The target is a lipoyl-binding domain-containing protein from unclassified Lentisphaerota.

Target sequence: MIECPSGLSYSHEHMWAKATPKTKVAEVGISHDLTEELEEVLSIDLPMEGDELDMDTLCIHLHLESGDVRHLRSPLSGRVLEINREVLDSPTLLHLDPYKHWLYKMEYDEPEELDLLMDHTQYSRYLDNL

Starting binder sequence: VSREELERIEAFSRRFRERLAEYLDRFKRGELSPEELIAAIRRLKREIDEDYRAMGETSAEARRAHSRLQRFGERVIFLARIAQ

Backbone model:
């Protein structure tokens, strides 16, 4: 029933970004639809604060109950400002409310990359065609 | 990295982004089909690959700039495909 939030931008790998254009800061997390694909997440490897990320390069590893690892790519390029230690301590939060619990905040350095992410309407259509 | 290398990187980056923005604009107006947009973006990607190779394999800055533009083009191709 809950649709993907309208204030976020989405990647095809089911990441979301909430960008603040004035400061060029984005919060980054995973979508509800990704949490439905995943087994229970036991632990999370996040980038380090200060790391420089490039769009579509691996930066997150979710360690699953089965022992499998889901690898995720940054939706934007830039520098990591802060990681969410609450989620590191309690990965279950991602399954409970993935749109509330961001994974990291970053200062993005290529604003045009936001135009290459999907808005909620495009993302909903993308999900319907999977 | 030399001043000349930085100027070359900036030149092909700006050219790529300007051309890509023009193609996207035409696509949004219905002047290009998804297939025509994809073909145009692939041509742009080859052009920047040629520009990058012409510089030689010199610096991390050039490599990062080239990779960013290539990934930018891939995202546009993806958007064109889901529009079909």
């Amino acid at each position: 029933m809950i649709e993907c939030p309208s204030g976020l931008s989405y990647s095809h790998e089911h990441m979301w970004a909430k960008a603040t254009p004035k400061t060029k800061v984005a919060e980054v997390g995973i979508s509800h639809d990704l949490t439905e694909e995943l087994e229970e997440v036991l632990s999370i490897d996040l980038p380090m604060e200060g790391d420089e990320l490039d769009m579509d390069t691996l930066c997150i590893h979710l360690h699953l109950e089965s022992g499998d690892v889901r690898h995720l790519r940054s939706p934007l390029s830039g520098r990591v400002l802060e990681i969410n230690r609450e989620v590191l301590d309690s990965p279950t939060l991602l399954h409970l409310d993935p749109y509330k619990h961001w994974l990291y905040k970053m200062e993005y350095d290529e604003p045009e990359e936001l135009d290459l992410l999907m808005d909620h309407t495009q993302y909903s259509r993308y999900l319907d065609n999977l | 990295v030399s001043r000349e290398e930085l100027e070359r990187i900036e030149a092909f980056s700006r050219r790529f982004r300007e051309r890509l923005a023009e193609y996207l604009d035409r696509f949004k107006r219905g002047e290009l089909s998804p297939e025509e947009l994809i073909a145009a973006i692939r041509r742009l990607k080859r052009e920047i690959d040629e520009d990058y190779r012409a510089m030689g394999e010199t610096s991390a800055e050039a490599r990062r700039a080239h990779s960013r533009l290539q990934r930018f083009g891939e995202r546009v191709i993806f958007l064109a495909r889901i529009a079909q």

Every structure and binding outcome here comes from prediction, and none was measured.

## Round 1: position 68

The edit is R to E at position 68, in binder helix 3, where arginine forms salt bridges with target D54, D109 and E110. Is the variant predicted to be affinity-enhancing, affinity-reducing or neutral?

Affinity-reducing. No reliable bound arrangement emerges, probably because glutamate brings negative charge to an acidic cluster that suits a cation. The starting binder remains the parent sequence.

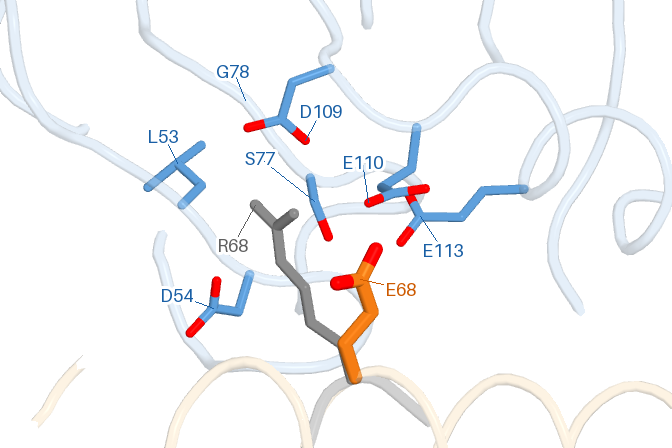
R to E at position 68, laid onto the parent's pose near target D54, D109 and E110, with the old side chain gray, the new one orange and target residues blue. Here and below, any dashes link polar atoms that lie close in one sampled model; the discussion ignores those that don't recur across predictions.

## Round 2: positions 72 and 82

Two edits fall in helix 3: F to T at position 72 and I to E at position 82. F72 rests against target E112, E113 and L116, and I82 against target M118. Is any binding benefit predicted?

None, and the pair is a large liability. The binder cannot be placed with confidence. Both edits trade hydrophobic surface for polar groups, so either could be responsible.

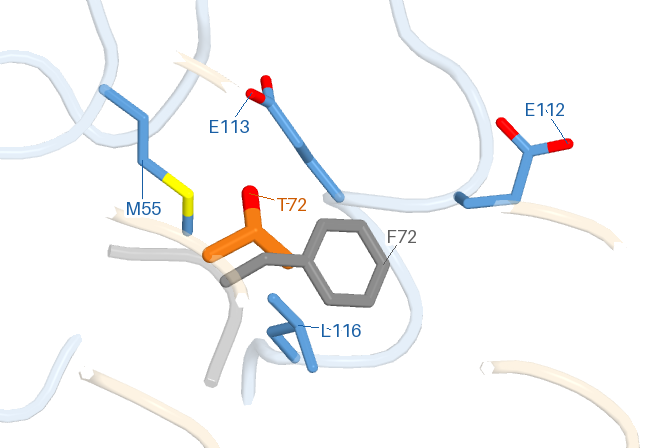
F to T at position 72, with target M55, E112, E113 and L116.

## Round 3: positions 1 and 71

The edits are V to L at position 1, a loop residue without lasting target contact, and R to A at position 71, which lies against target M55, D56 and T57. Is the modelled interaction likely to be reinforced?

Yes, greatly. L1 stays free and A71 only grazes M55. Binder K28 gains a salt bridge to target D115, while binder F72 loses target E113. Removing a bulky arginine may let the helices settle differently, though neither edit is tested alone. Both enter the parent sequence.

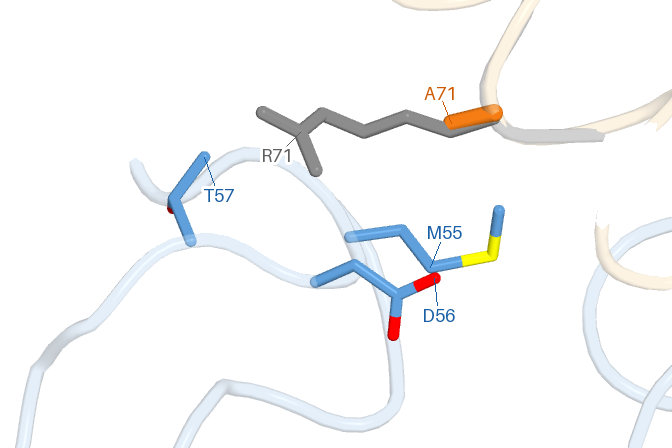
R to A at position 71, with target M55, D56 and T57.

## Round 4: positions 21 and 64

The edits are A to P at position 21, in helix 1, and R to K at position 64, in helix 3. A21 grazes target E112, while R64 packs against target D54 and forms a salt bridge with it. How should the predicted effect on affinity be classified?

Strongly affinity-reducing. P21 has no lasting contact, and K64 still touches D54 but pairs with target E52. Binder R75 gains packing against target P75 and L117, while the bridge from binder K28 to target D115 disappears. Proline may distort helix 1, although the lysine could also contribute. The parent sequence stays.

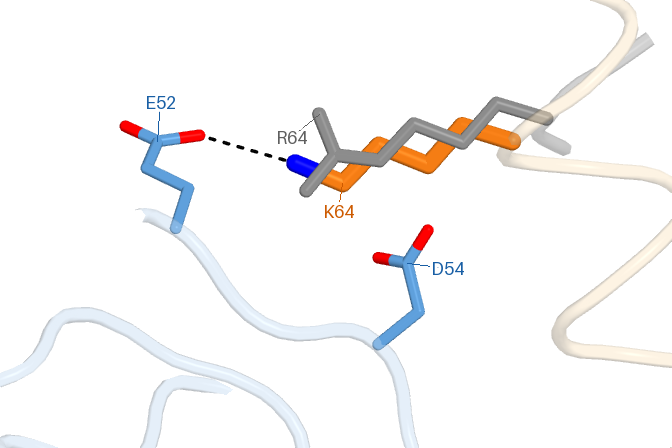
R to K at position 64, with target E52 and D54.

## Round 5: positions 17 and 75

The edits are R to N at position 17 and R to K at position 75. In helix 1, R17 forms a salt bridge with target E110. In helix 3, R75 pairs with target D56, lies against M55 and L116, and hydrogen-bonds to the target backbone at P75. Is any binding benefit expected?

None, and the cost is large, with no dependable pose. Asparagine lacks the charge, and lysine lacks arginine's broad, flat hydrogen-bonding group. Either loss might explain the result, and neither edit is kept.

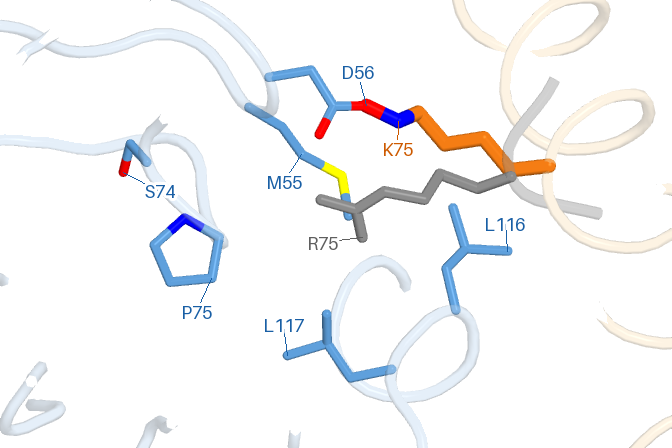
R to K at position 75, with target M55, D56, P75 and L116.

## Round 6: positions 21 and 64

The edits are A to N at position 21, which grazes target E112, and R to N at position 64, which forms a salt bridge with target D54. Is the predicted interaction likely to be reinforced?

No, likely undermined. N21 hydrogen-bonds to E112 and the backbone of binder I82 to target R125, but N64 only brushes D54. The new bonds may not repay the lost charge pair, and asparagine also tends to weaken helices. Both edits are dropped.

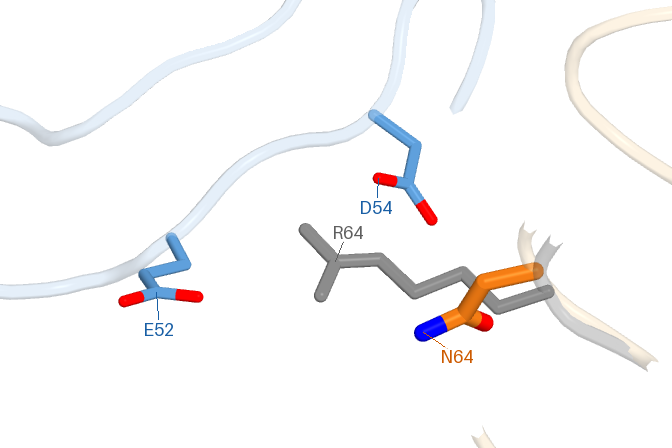
R to N at position 64, with target E52 and D54.

## Round 7: positions 24 and 72

The edits are L to S at position 24, in helix 1 against target D115, and F to E at position 72, which covers target E112 and L116. Is the variant predicted to raise affinity, lower it or leave it alone?

Lower it sharply. No trustworthy pose is found. Both edits remove hydrophobic packing, and E72 would face target glutamates, but their effects cannot be separated. The parent sequence is unchanged.

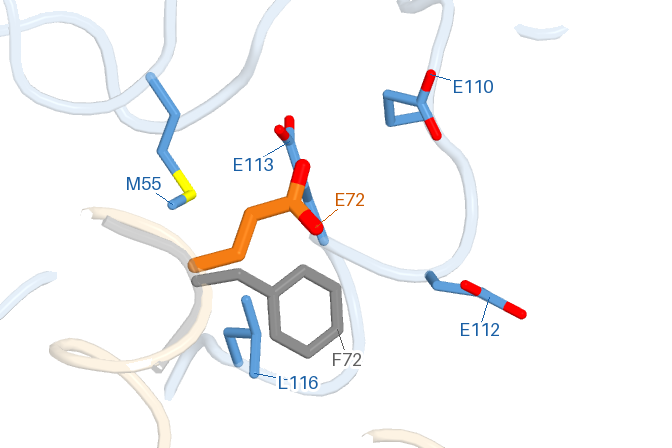
F to E at position 72, laid onto the parent's pose near target E112, E113 and L116.

## Round 8: position 68

The edit is R to L at position 68, whose arginine now bridges target D54 and D109. Does the prediction show any binding benefit?

None. It is a large liability, leaving the binder's placement uncertain, and is discarded. Since both leucine and glutamate do worse here, avoiding repulsion seems insufficient: the acidic cluster probably needs a positive partner.

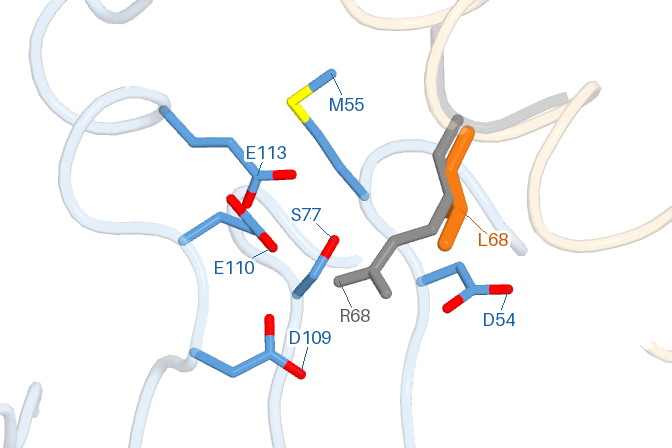
R to L at position 68, laid onto the parent's pose near target D54, D109 and E110.

## Round 9: position 28

The edit is K to A at position 28, in helix 1, where lysine forms a salt bridge with target D115. Is the computed interaction likely to be reinforced?

No, likely much undermined. A28 makes no lasting contact. This lone edit suggests that lysine's reach and charge help fasten helix 1 to the target, and K28 stays.

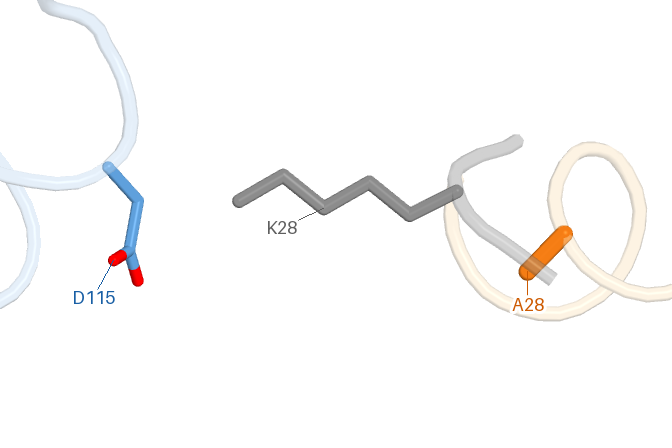
K to A at position 28, with target D115.

## Round 10: positions 21 and 42

The edits are A to V at position 21, which grazes target E112, and R to E at position 42, in helix 2 without steady target contact. Which class does the prediction give this variant?

Affinity-enhancing. V21 packs against E112, while binder E42 stays off the target. Valine's extra methyl groups plausibly fill a small gap, though this round cannot divide the credit. Both edits join the parent sequence.

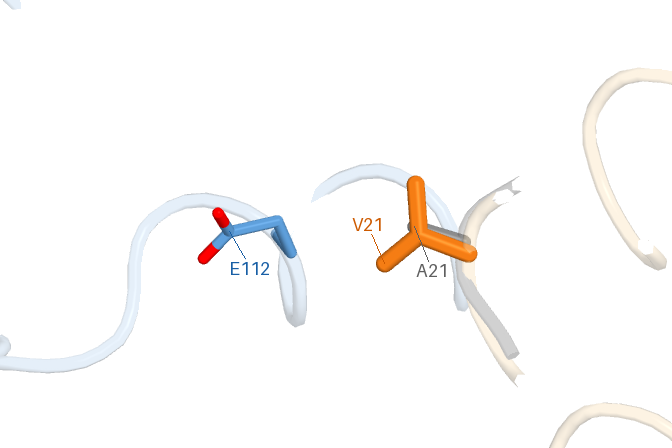
A to V at position 21, with target E112.

## Round 11: position 76

The edit is V to A at position 76, in helix 3, where valine lightly touches target L116. Is any binding benefit predicted?

None, and the penalty is large. A76 still brushes L116, so the contacts do not explain the drop. The parent sequence keeps V76.

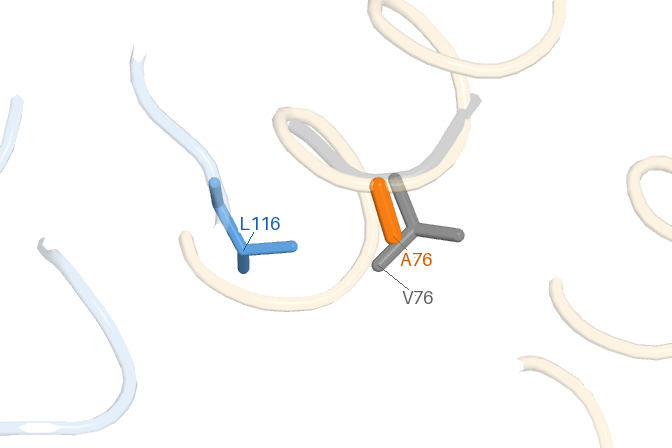
V to A at position 76, with target L116.

## Round 12: positions 72 and 75

The edits are F to I at position 72 and R to Y at position 75. F72 covers target E112, E113 and L116, while R75 engages target M55, D56, L116 and the P75 backbone. Is the modelled interaction likely to be reinforced?

No, likely much undermined. The binder adopts another pose, with I72 against target H12, and Y75 against target H12, M118 and Q122, hydrogen-bonding to the last. Losing the ring, the charge or both may release the original arrangement. Neither edit is kept.

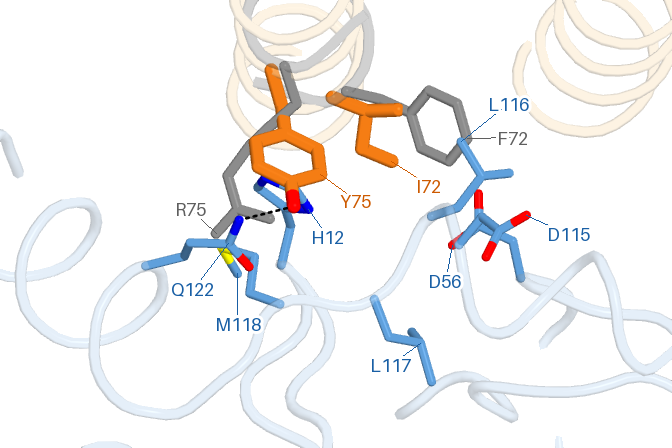
R to Y at position 75 and F to I at position 72, with the old binder laid onto the new pose near target H12, M118 and Q122.

## Round 13: positions 41 and 76

The edits are I to M at position 41, in helix 2 without steady target contact, and V to A at position 76, which grazes target L116. Is predicted affinity enhanced, reduced or about the same?

About the same, so the parent sequence stays. M41 makes no lasting contact and A76 still grazes L116. Binder L24 gains packing against L116, binder K28 hydrogen-bonds to the backbone of target D115, and binder D25 approaches that like-charged residue. Compared with round 11, methionine appears to offset the alanine's cost, perhaps by repacking the helices.

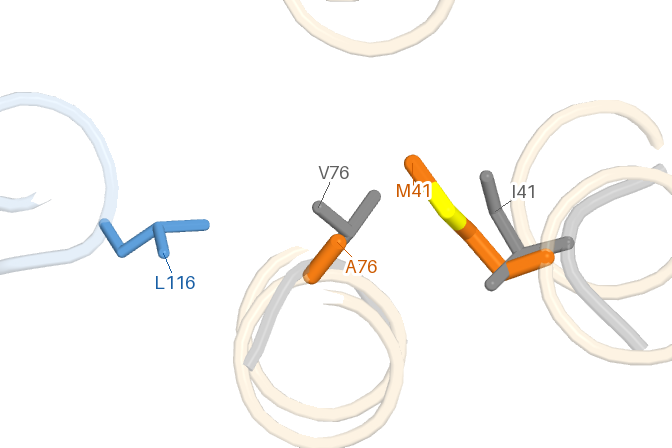
V to A at position 76 and I to M at position 41, with target L116.

## Round 14: position 74

The edit is E to R at position 74, a helix 3 residue with no steady target contact. Is there any binding benefit?

Yes, a predicted benefit, and the edit enters the parent sequence. R74 makes no lasting contact either. Binder R17 gains packing against target E112, binder K28 bonds to the target D115 backbone, and binder D25 nears D115. Binder R64 loses packing against target D54, and binder F78 against target M118 and Y126. The charge reversal may suit the acidic target from a distance, but the contacts give no clear explanation.

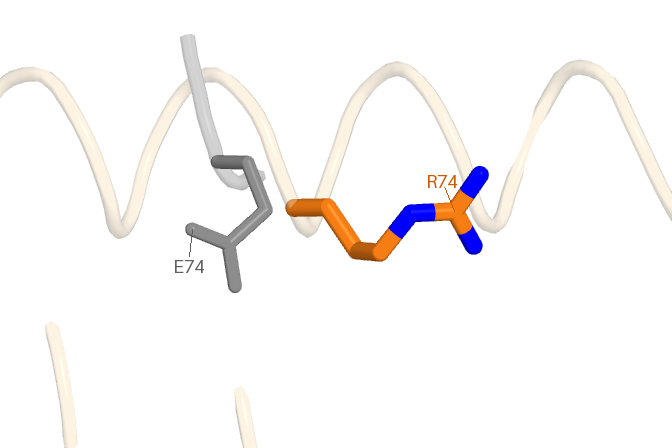
E to R at position 74, with no target residue close enough to be drawn.

## Round 15: positions 28 and 79

The edits are K to H at position 28, which bonds to the target D115 backbone, and L to Y at position 79, in helix 3 against target L116. Is the predicted interaction likely to be reinforced?

No, likely much undermined. Y79 keeps L116 and hydrogen-bonds to target Q122, and helix 3 gains other contacts. However, H28 loses its hold, as do binder R17 on target E112 and binder L24 on D115. Helix 1 seems to loosen, which fits round 9, though tyrosine may share the blame. Both edits are dropped.

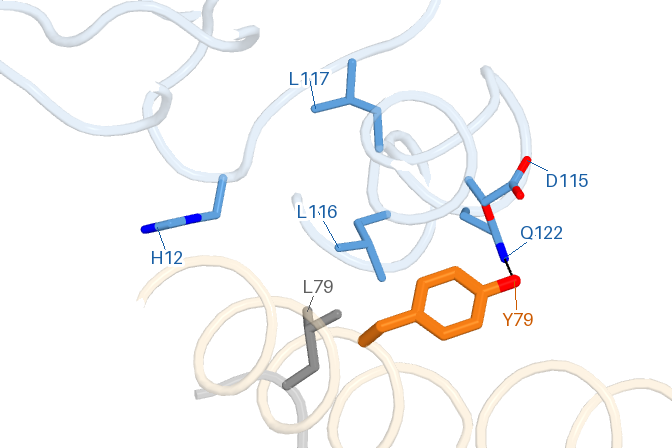
L to Y at position 79, with target H12, L116 and Q122.

## Round 16: positions 72 and 75

The edits are F to Y at position 72 and R to F at position 75. F72 covers target E112, E113 and L116, while R75 pairs with target E13 and D56 and rests against M55 and L116. How does the variant classify for predicted affinity?

Strongly affinity-reducing. In a changed pose, Y72 lies against target M55, D56 and L116 and hydrogen-bonds to D56, while F75 meets target L116 and M118. Phenylalanine cannot replace the salt bridges, a plausible cause, although tyrosine's hydroxyl may also matter. The parent sequence stands.

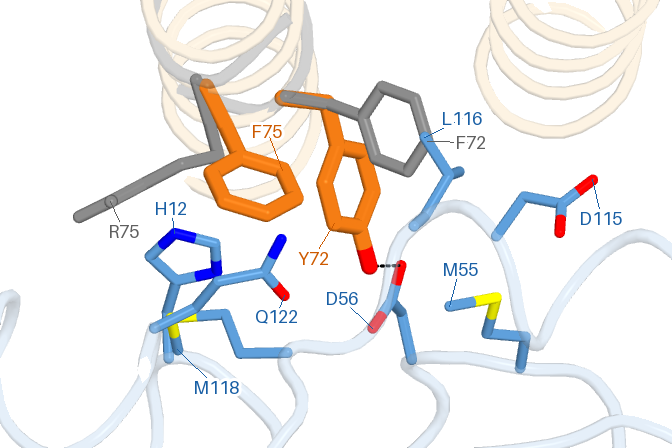
R to F at position 75 and F to Y at position 72, with the old binder laid onto the new pose near target M55, D56, L116 and M118.

## Round 17: position 21

The edit is V to A at position 21, where valine packs against target E112. Is any binding benefit expected?

None. It is a large liability, and A21 has no steady contact. This reversal isolates the valine, suggesting that its extra bulk helped in round 10. V21 stays.

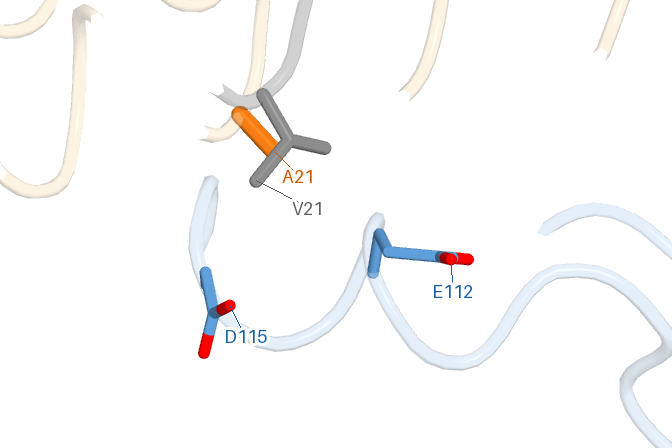
V to A at position 21, with target E112 and D115.

## Round 18: positions 78 and 82

The edits are F to T at position 78 and I to L at position 82, both late in helix 3 and resting against target H12. Is the modelled interaction likely to be reinforced?

No, likely undermined, and neither edit is kept. L82 still meets H12, but T78 loses contact. The missing ring is a plausible cause, though it is not tested alone.

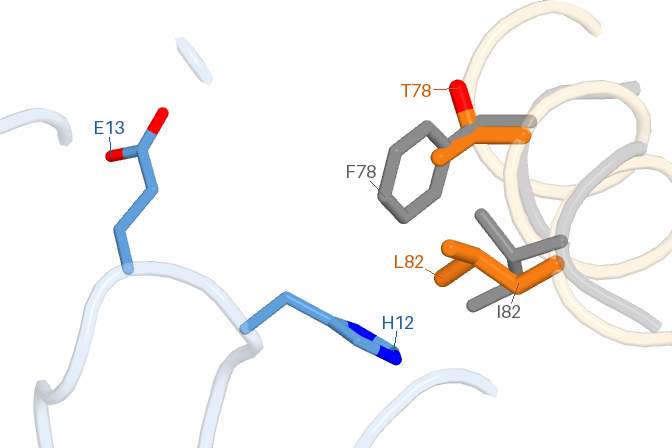
I to L at position 82 and F to T at position 78, with target H12 and E13.

## What the predictions favor

The best design is the parent sequence from round 14: LSREELERIEAFSRRFRERLVEYLDRFKRGELSPEELIAAIERLKREIDEDYRAMGETSAEARRAHSRLQAFGRRVIFLARIAQ

It carries V to L at position 1, A to V at position 21, R to E at position 42, R to A at position 71 and E to R at position 74. Its interface is confidently modelled, and its predicted binding is far better than the starting binder's.

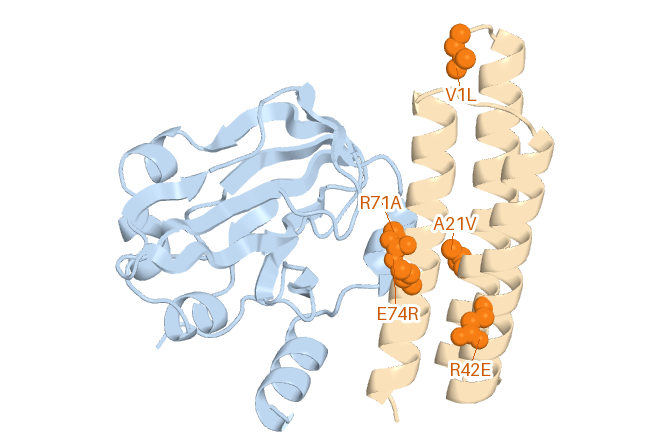
The final complex, with the target pale blue, the binder pale orange and side chains that differ from the start as orange spheres.

The predictions favor long, positive side chains aimed at the target's acidic loops and nearby residues. Binder R68 pairs with target E52, D54, D109 and E110, binder R75 with target E13 and D56, and binder R17 with target E110. Binder K28 holds target D115, and binder R64 lies against target E52.

They also favor hydrophobic packing on the target's short helix, with binder V21 against E112, L24 against D115, F72 across E112, E113 and L116, and L79 against L116. Binder F78 and I82 cover target H12. Single edits support R68, K28, V21 and R74 most directly, while support for V76 depends on the residue at position 41. Evidence for the others comes from paired edits.

More positive charge is not a general rule, since favorable pairs removed arginines at binder positions 42 and 71. The predictions argue against acidic or nonpolar replacements at 68, alanine at 21 or 28 and, less directly, replacing F72 or R75 or putting proline in helix 1.